The target is UPF0102 protein CRP01_20055, from Bacteroidota.

Target sequence: MAHHQELGNWGESLAVSLLREKGWTVLETNWRYQRAEVDVIAMDGDILVFVEVKTRTSEYFGPPETFVTPQKEKLLVRAAHAYMQQIDHQWEIRFDVISVVSRSREDYEIRHLPDAFWPGSW

Starting minibinder sequence: SEEVREVLDRIIEDLRNSDVLREVIRIFKAYGEKGLKEIAEVLNKAISKYRKEYPELRVDFFRVNPNGSVGLFIFIGDRRFYIPLKPQ

Here is the predicted structure of the unmutated complex.
Amino acid sequence: MAHHQELGNWGESLAVSLLREKGWTVLETNWRYQRAEVDVIAMDGDILVFVEVKTRTSEYFGPPETFVTPQKEKLLVRAAHAYMQQIDHQWEIRFDVISVVSRSREDYEIRHLPDAFWPGSW
Amino acid sequence: SEEVREVLDRIIEDLRNSDVLREVIRIFKAYGEKGLKEIAEVLNKAISKYRKEYPELRVDFFRVNPNGSVGLFIFIGDRRFYIPLKPQ
Repeated sequence: MAHHQELGNWGESLAVSLLREKGWTVLETNWRYQRAEVDVIAMDGDILVFVEVKTRTSEYFGPPETFVTPQKEKLLVRAAHAYMQQIDHQWEIRFDVISVVSRSREDYEIRHLPDAFWPGSW
Repeated sequence: SEEVREVLDRIIEDLRNSDVLREVIRIFKAYGEKGLKEIAEVLNKAISKYRKEYPELRVDFFRVNPNGSVGLFIFIGDRRFYIPLKPQ
């Protein structure tokens, strides 16, 4: 297991804890569908939310909204559609980003960016 | 809110009770991506009466699903709803 995977796994565990603290119901973590992966799928009340978690050690990489590339958006659309059909979700959806910037396991900043993007093409 | 739910339900029922969904399926099966402009026109016409109350109301076509439903996104303000609808 690479060092970067351990950091990502830790960041995702922080994200899940944050969402549960907000009263959300976490449905899936690391949900996979045909080469696509969604880091967290959760319910914010009646809203189905697909969450991308980005964990990094520096703020040099720019604003959080730049963390999802067009290629990643395409994969997320594929996964989101499949999941909506799987659970027969026919209501509001949203795509969020959670950003974790970490100097250490004890010294980090976590930010939740609701409605961070909407895929340009479905 | 209850107001958004009510207008959404009315839009859904109007789409189900008209020929719009069948027309969307026909266009997409015949032309694929080349039909998307015509599909947008058909959907826009079908919801135009609601724009008096909701000027930014939009309905976007996503796909025809394998089960025969038409996957639509309905936008009411900054809220986004995924609605798969089968023709009646």

All structures and effects of sequence changes described here are computed predictions, not measurements.

Were the binder to take on Arg80Lys, the result would be a large improvement in predicted binding. On strand 3, either residue pairs its backbone with target Ile93, forms a salt bridge with Asp115 and rests against Trp118, so the contacts do not explain the gain. This variant becomes the running best.

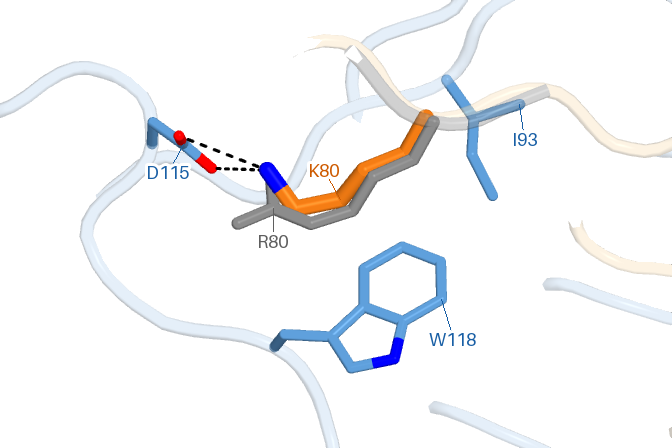
Arg80Lys beside target Ile93, Asp115 and Trp118, with the old side chain gray, the new one orange and target residues blue. Dashes in these pictures mark polar contacts in a single prediction; some don't hold up in repeat predictions, and the text doesn't count them.

Against the running best, Arg5Phe/Asn65Gln likely loses heavily on predicted binding. Arg5 on helix 1 had leaned on target Trp91, and Asn65 on strand 1 had hydrogen-bonded to target His81. The variant cannot be placed reliably, and neither swap can be singled out.

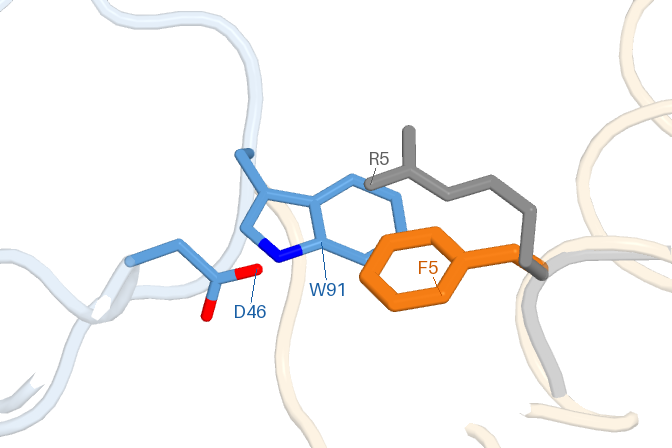
Arg5Phe, laid onto the earlier design's pose, with target Asp46 and Trp91.

Taken as a pair, Asn65Asp/Arg79His appears to disfavor modelled binding. Asp65 leaves target His81 for Arg78, while His79 on strand 3 trades a salt bridge with target Glu92 for a hydrogen bond. The binder shifts and its Tyr82 loses a backbone bond to target Trp91, which suggests loosened strand pairing.

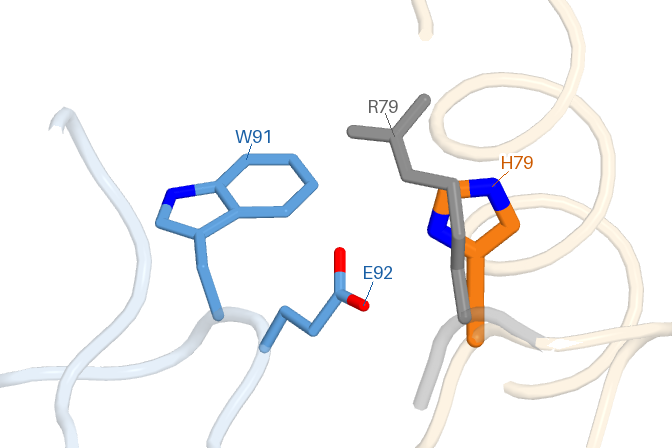
Arg79His with target Trp91 and Glu92.

The computed outcome for Asn65Gln/Lys80Ile/Phe81Arg is strongly negative for binding, with no dependable pose. Ile80 cannot form the salt bridge to target Asp115, and Arg81 replaces a ring that lay against target Trp91 and Glu92. Either could matter, but so could Asn65Gln, which also appeared in the earlier variant that could not be placed.

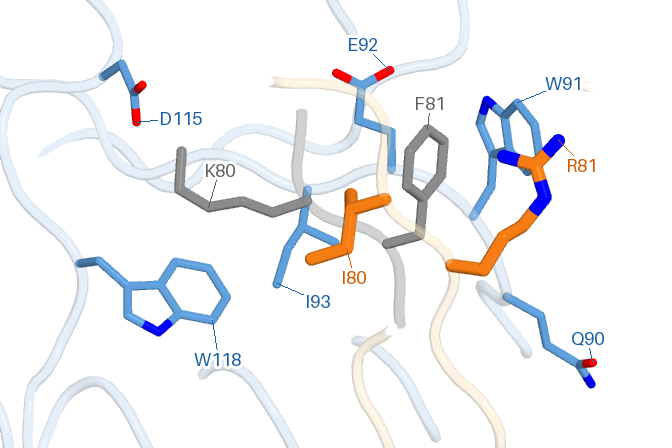
Lys80Ile/Phe81Arg, laid onto the earlier design's pose, with target Gln90, Trp91, Glu92, Ile93, Asp115 and Trp118.

With Arg63Ser/Tyr82Leu, the binder would suffer a large loss of predicted binding. On strand 1, Ser63 only grazes target His81, which the arginine had hydrogen-bonded. Leu82 keeps target Met84 and adds Ala80, His81 and Ile93, but lacks the tyrosine's backbone bond to Trp91. The extra packing may not repay the lost bonds.

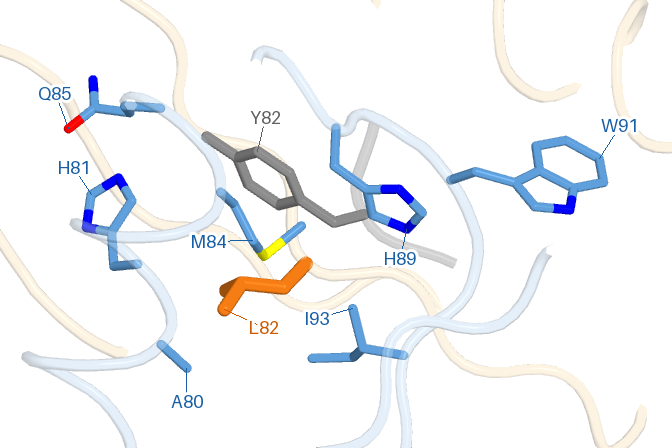
Tyr82Leu with target Ala80, His81, Met84, Trp91 and Ile93.

Against the running best, Arg63Ile/Pro66Asp/Phe75Arg likely wins on predicted binding by a wide margin. Where Pro66 on strand 1 had no lasting contact, aspartate hydrogen-bonds to target Tyr33 and pairs its charge with Arg78. Ile63 lets go of target His81, and Arg75 on strand 2 lies against target Trp118 as the phenylalanine did.

The pose shifts, so that binder Ile12 and Arg16 take over from Arg5 and Leu8 at target Trp91, and binder Phe62 reaches target Trp118. Asp66 is a tempting explanation, but the swaps arrive together, and all three are carried forward.

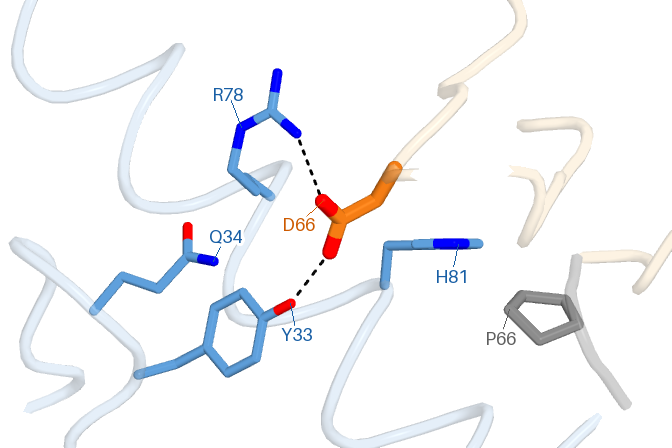
Pro66Asp, with the old binder laid onto the new pose, beside target Tyr33, Gln34, Arg78 and His81.

Taken together, Phe61Met/Phe62Met appears to weaken predicted binding. On strand 1, Phe61 only brushed target Trp122, and Met61 holds no contact. Phe62 covered target Val77, Trp118, Gly120 and Trp122, of which methionine keeps only Trp122. A flexible chain probably fills this site less well than a flat ring.

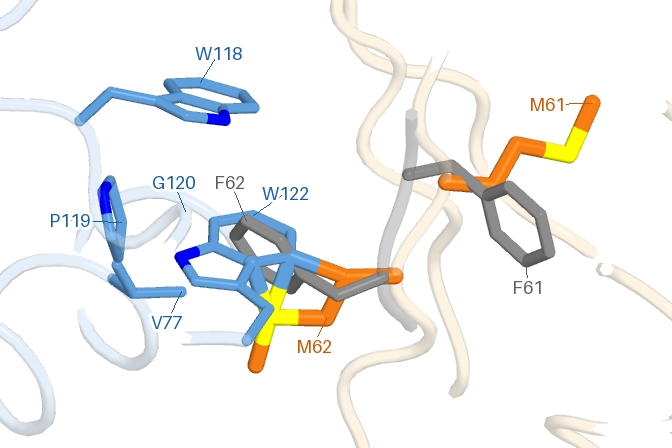
Phe61Met/Phe62Met with target Val77, Trp118, Pro119, Gly120 and Trp122.

Computed against the running best, Asp66Glu comes out negative for binding. Glutamate retains the salt bridge to target Arg78 and touches His81, but loses its hydrogen bond and packing with Tyr33. Since the charge is unchanged, the shorter reach of aspartate seems to be what suits this spot.

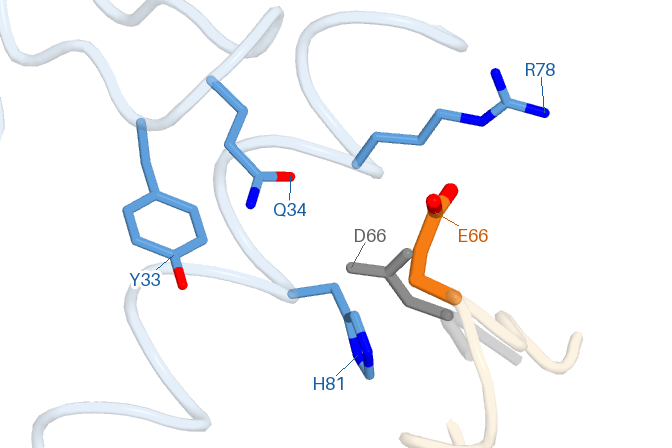
Asp66Glu with target Tyr33, Gln34, Arg78 and His81.

Were the binder to adopt Ile74Leu/Pro84Asn, predicted binding would improve. Position 74 on strand 2 scarcely meets target Trp118 either way. On strand 3, Pro84 simply rested on target Gln90, whereas asparagine makes a backbone hydrogen bond with it and also bonds to Gln85. Binder Ser69 and Gln88 now engage Gln85 too. This polar network plausibly explains the gain, though it is not tested alone, and both swaps join the running best.

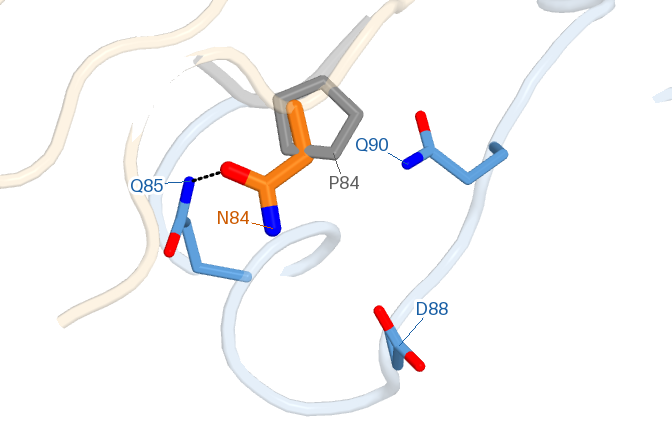
Pro84Asn with target Gln85, Asp88 and Gln90.

Against that new running best, Phe62Ser/Leu74Arg/Phe81Met is expected to lose badly on binding. No trustworthy pose emerges. The swaps remove the rings that covered target Val77, Trp118, Pro119 and Gly120 on one side and Trp91 and Glu92 on the other, while adding a charge to binder strand 2. Their effects cannot be separated.

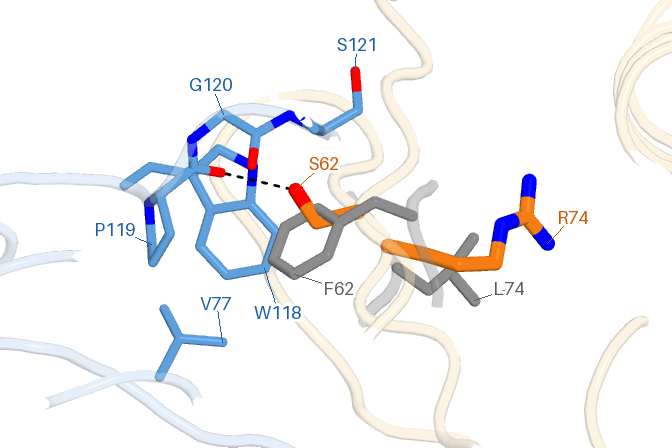
Phe62Ser/Leu74Arg with target Val77, Trp118, Pro119, Gly120 and Ser121.

As a set, Arg16Lys/Gly35Leu/Ile39Leu appears to disfavor modelled binding strongly. Lys16 still lies on target Trp91, and positions 35 and 39 on helix 3 have no stable target contact before or after. The modest contact changes elsewhere hardly explain the drop, though leucine in place of glycine might strain the binder's own fold.

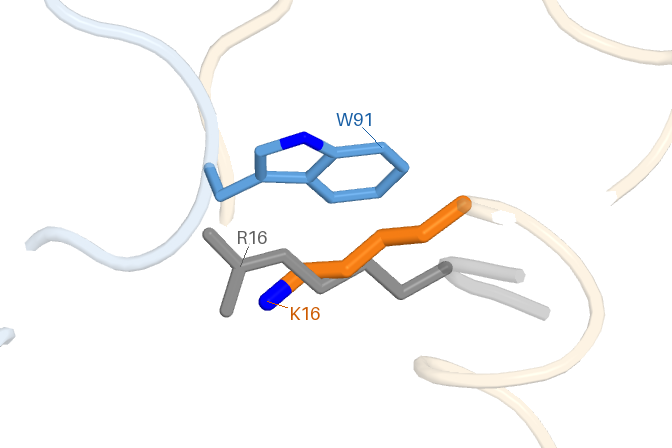
Arg16Lys with target Trp91.

For Leu21Phe/Phe62Gln, the computed effect on binding is sharply negative. Position 21 on helix 2 touches target Trp91 with either side chain. Gln62 gains a hydrogen bond to the backbone of target Pro119 but gives up the ring's broad nonpolar contact, probably a poor exchange.

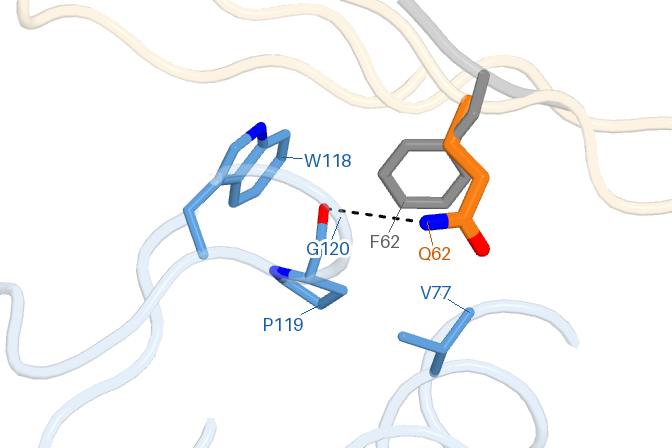
Phe62Gln with target Val77, Trp118, Pro119 and Gly120.

Giving the binder Leu21His/Phe62Asp would bring a loss of predicted binding. His21 comes away from target Trp91, and Asp62 leaves the phenylalanine's site to touch only target Trp122. Both swaps put polar groups where hydrophobic ones had packed, so either may contribute.

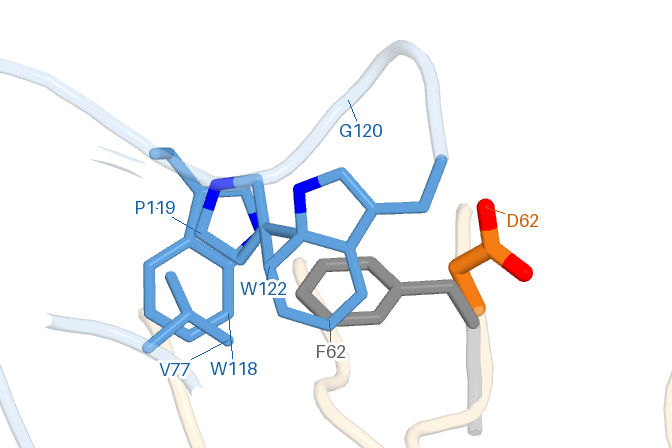
Phe62Asp with target Val77, Trp118, Pro119, Gly120 and Trp122.

Set against the running best, Arg16Lys/Asn65Asp likely loses on computed binding. Lysine again keeps target Trp91, while Asp65 drops the backbone hydrogen bond that asparagine makes with target Arg78 in this pose. Each swap has appeared in an earlier losing variant, but neither alone.

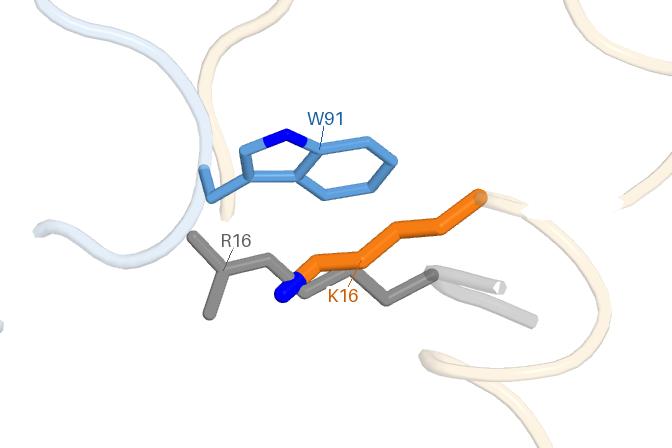
Arg16Lys beside target Trp91.

Taken as a group, Val70Ile/Leu74Ile/Asn84Ala appears to reduce predicted binding. The two strand 2 positions stay at the fringe of the interface. Ala84 loses the hydrogen bonds to target Gln85 and Gln90, and binder Ser69 and Gln88 also release Gln85. That supports a role for Asn84, which a new salt bridge from binder Lys86 to target Asp88 seemingly cannot replace.

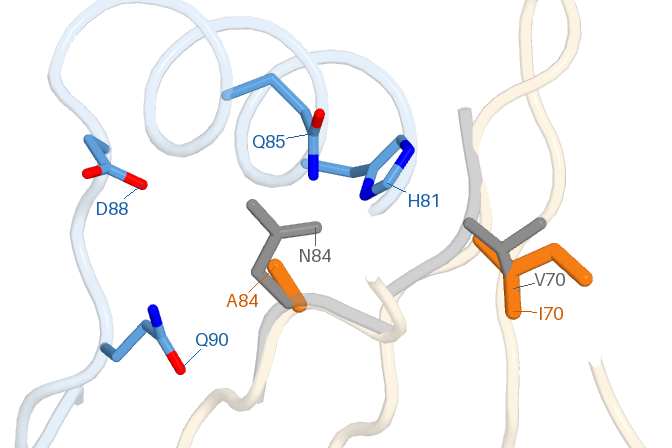
Val70Ile/Asn84Ala with target His81, Gln85, Asp88 and Gln90.

The computed result for Phe62Tyr/Arg75Glu/Phe81Asn is negative for binding. Tyr62 keeps target Pro119 and reaches Trp122, but leaves Val77, Trp118 and Gly120, perhaps because its hydroxyl fits poorly. Glu75 still meets target Trp118, and Asn81 still meets target Trp91 and Glu92, although their altered chemistry could also carry a cost.

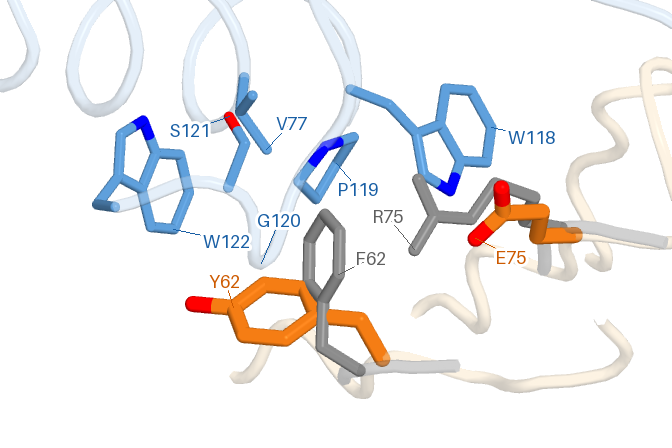
Phe62Tyr/Arg75Glu with target Val77, Trp118, Pro119, Gly120, Ser121 and Trp122.

Were the binder to take on Phe73Ile, predicted binding would fall. From strand 2, the phenylalanine spans target Val77, His81, Met84, Ile93 and Trp118, whereas isoleucine reaches only Trp118. This single swap suggests that hydrophobicity is not enough here without the ring's size and reach.

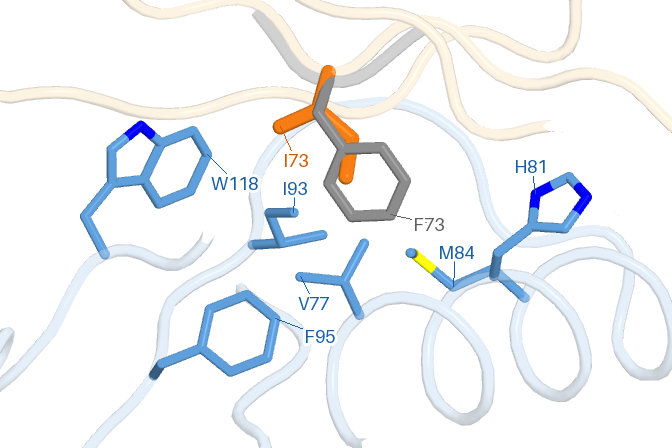
Phe73Ile with target Val77, His81, Met84, Ile93, Phe95 and Trp118.

The best design overall carries Arg63Ile/Pro66Asp/Ile74Leu/Phe75Arg/Arg80Lys/Pro84Asn. Its interface is confidently modelled, and it is predicted to bind far better than the start.

Final sequence: SEEVREVLDRIIEDLRNSDVLREVIRIFKAYGEKGLKEIAEVLNKAISKYRKEYPELRVDFFIVNDNGSVGLFLRIGDRKFYINLKPQ

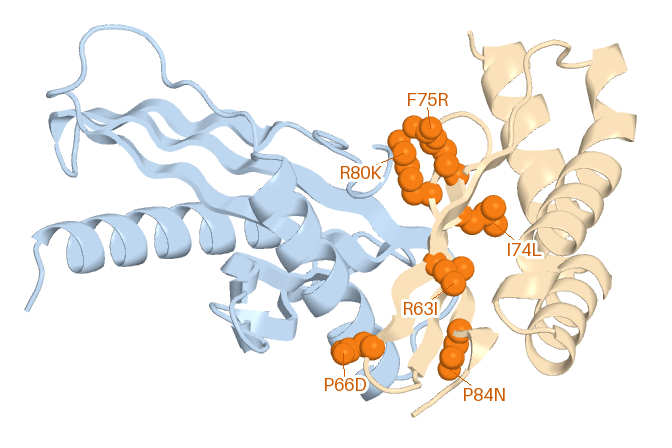
The whole final complex, with the target pale blue, the binder pale orange and side chains that differ from the start as orange spheres.

For this target, the predictions favor a binder whose strand 3 pairs with the target backbone, through Lys80 to target Ile93 and Tyr82 to target Trp91. Lysine is preferred to arginine at position 80, opposite target Asp115. Beside it, Arg79 complements target Glu92, and Phe81 joins binder Ile12, Arg16 and Leu21 around target Trp91.

The predictions also favor phenylalanine at binder positions 73 and 62, over the nonpolar surface around target Val77 and Trp118. The evidence is direct for 73, while every replacement at 62 loses in company with other swaps. At the edges, short polar side chains do best: Asp66 facing target Tyr33 and, less cleanly isolated, Asn84 facing target Gln85 and Gln90.

The changes to avoid are shrinking those rings or making them polar, lengthening the acid at 66, and disturbing the strand pairing. Replacing binder Asn65 or crowding helix 3 also looks risky, though both are seen only in combination with other swaps.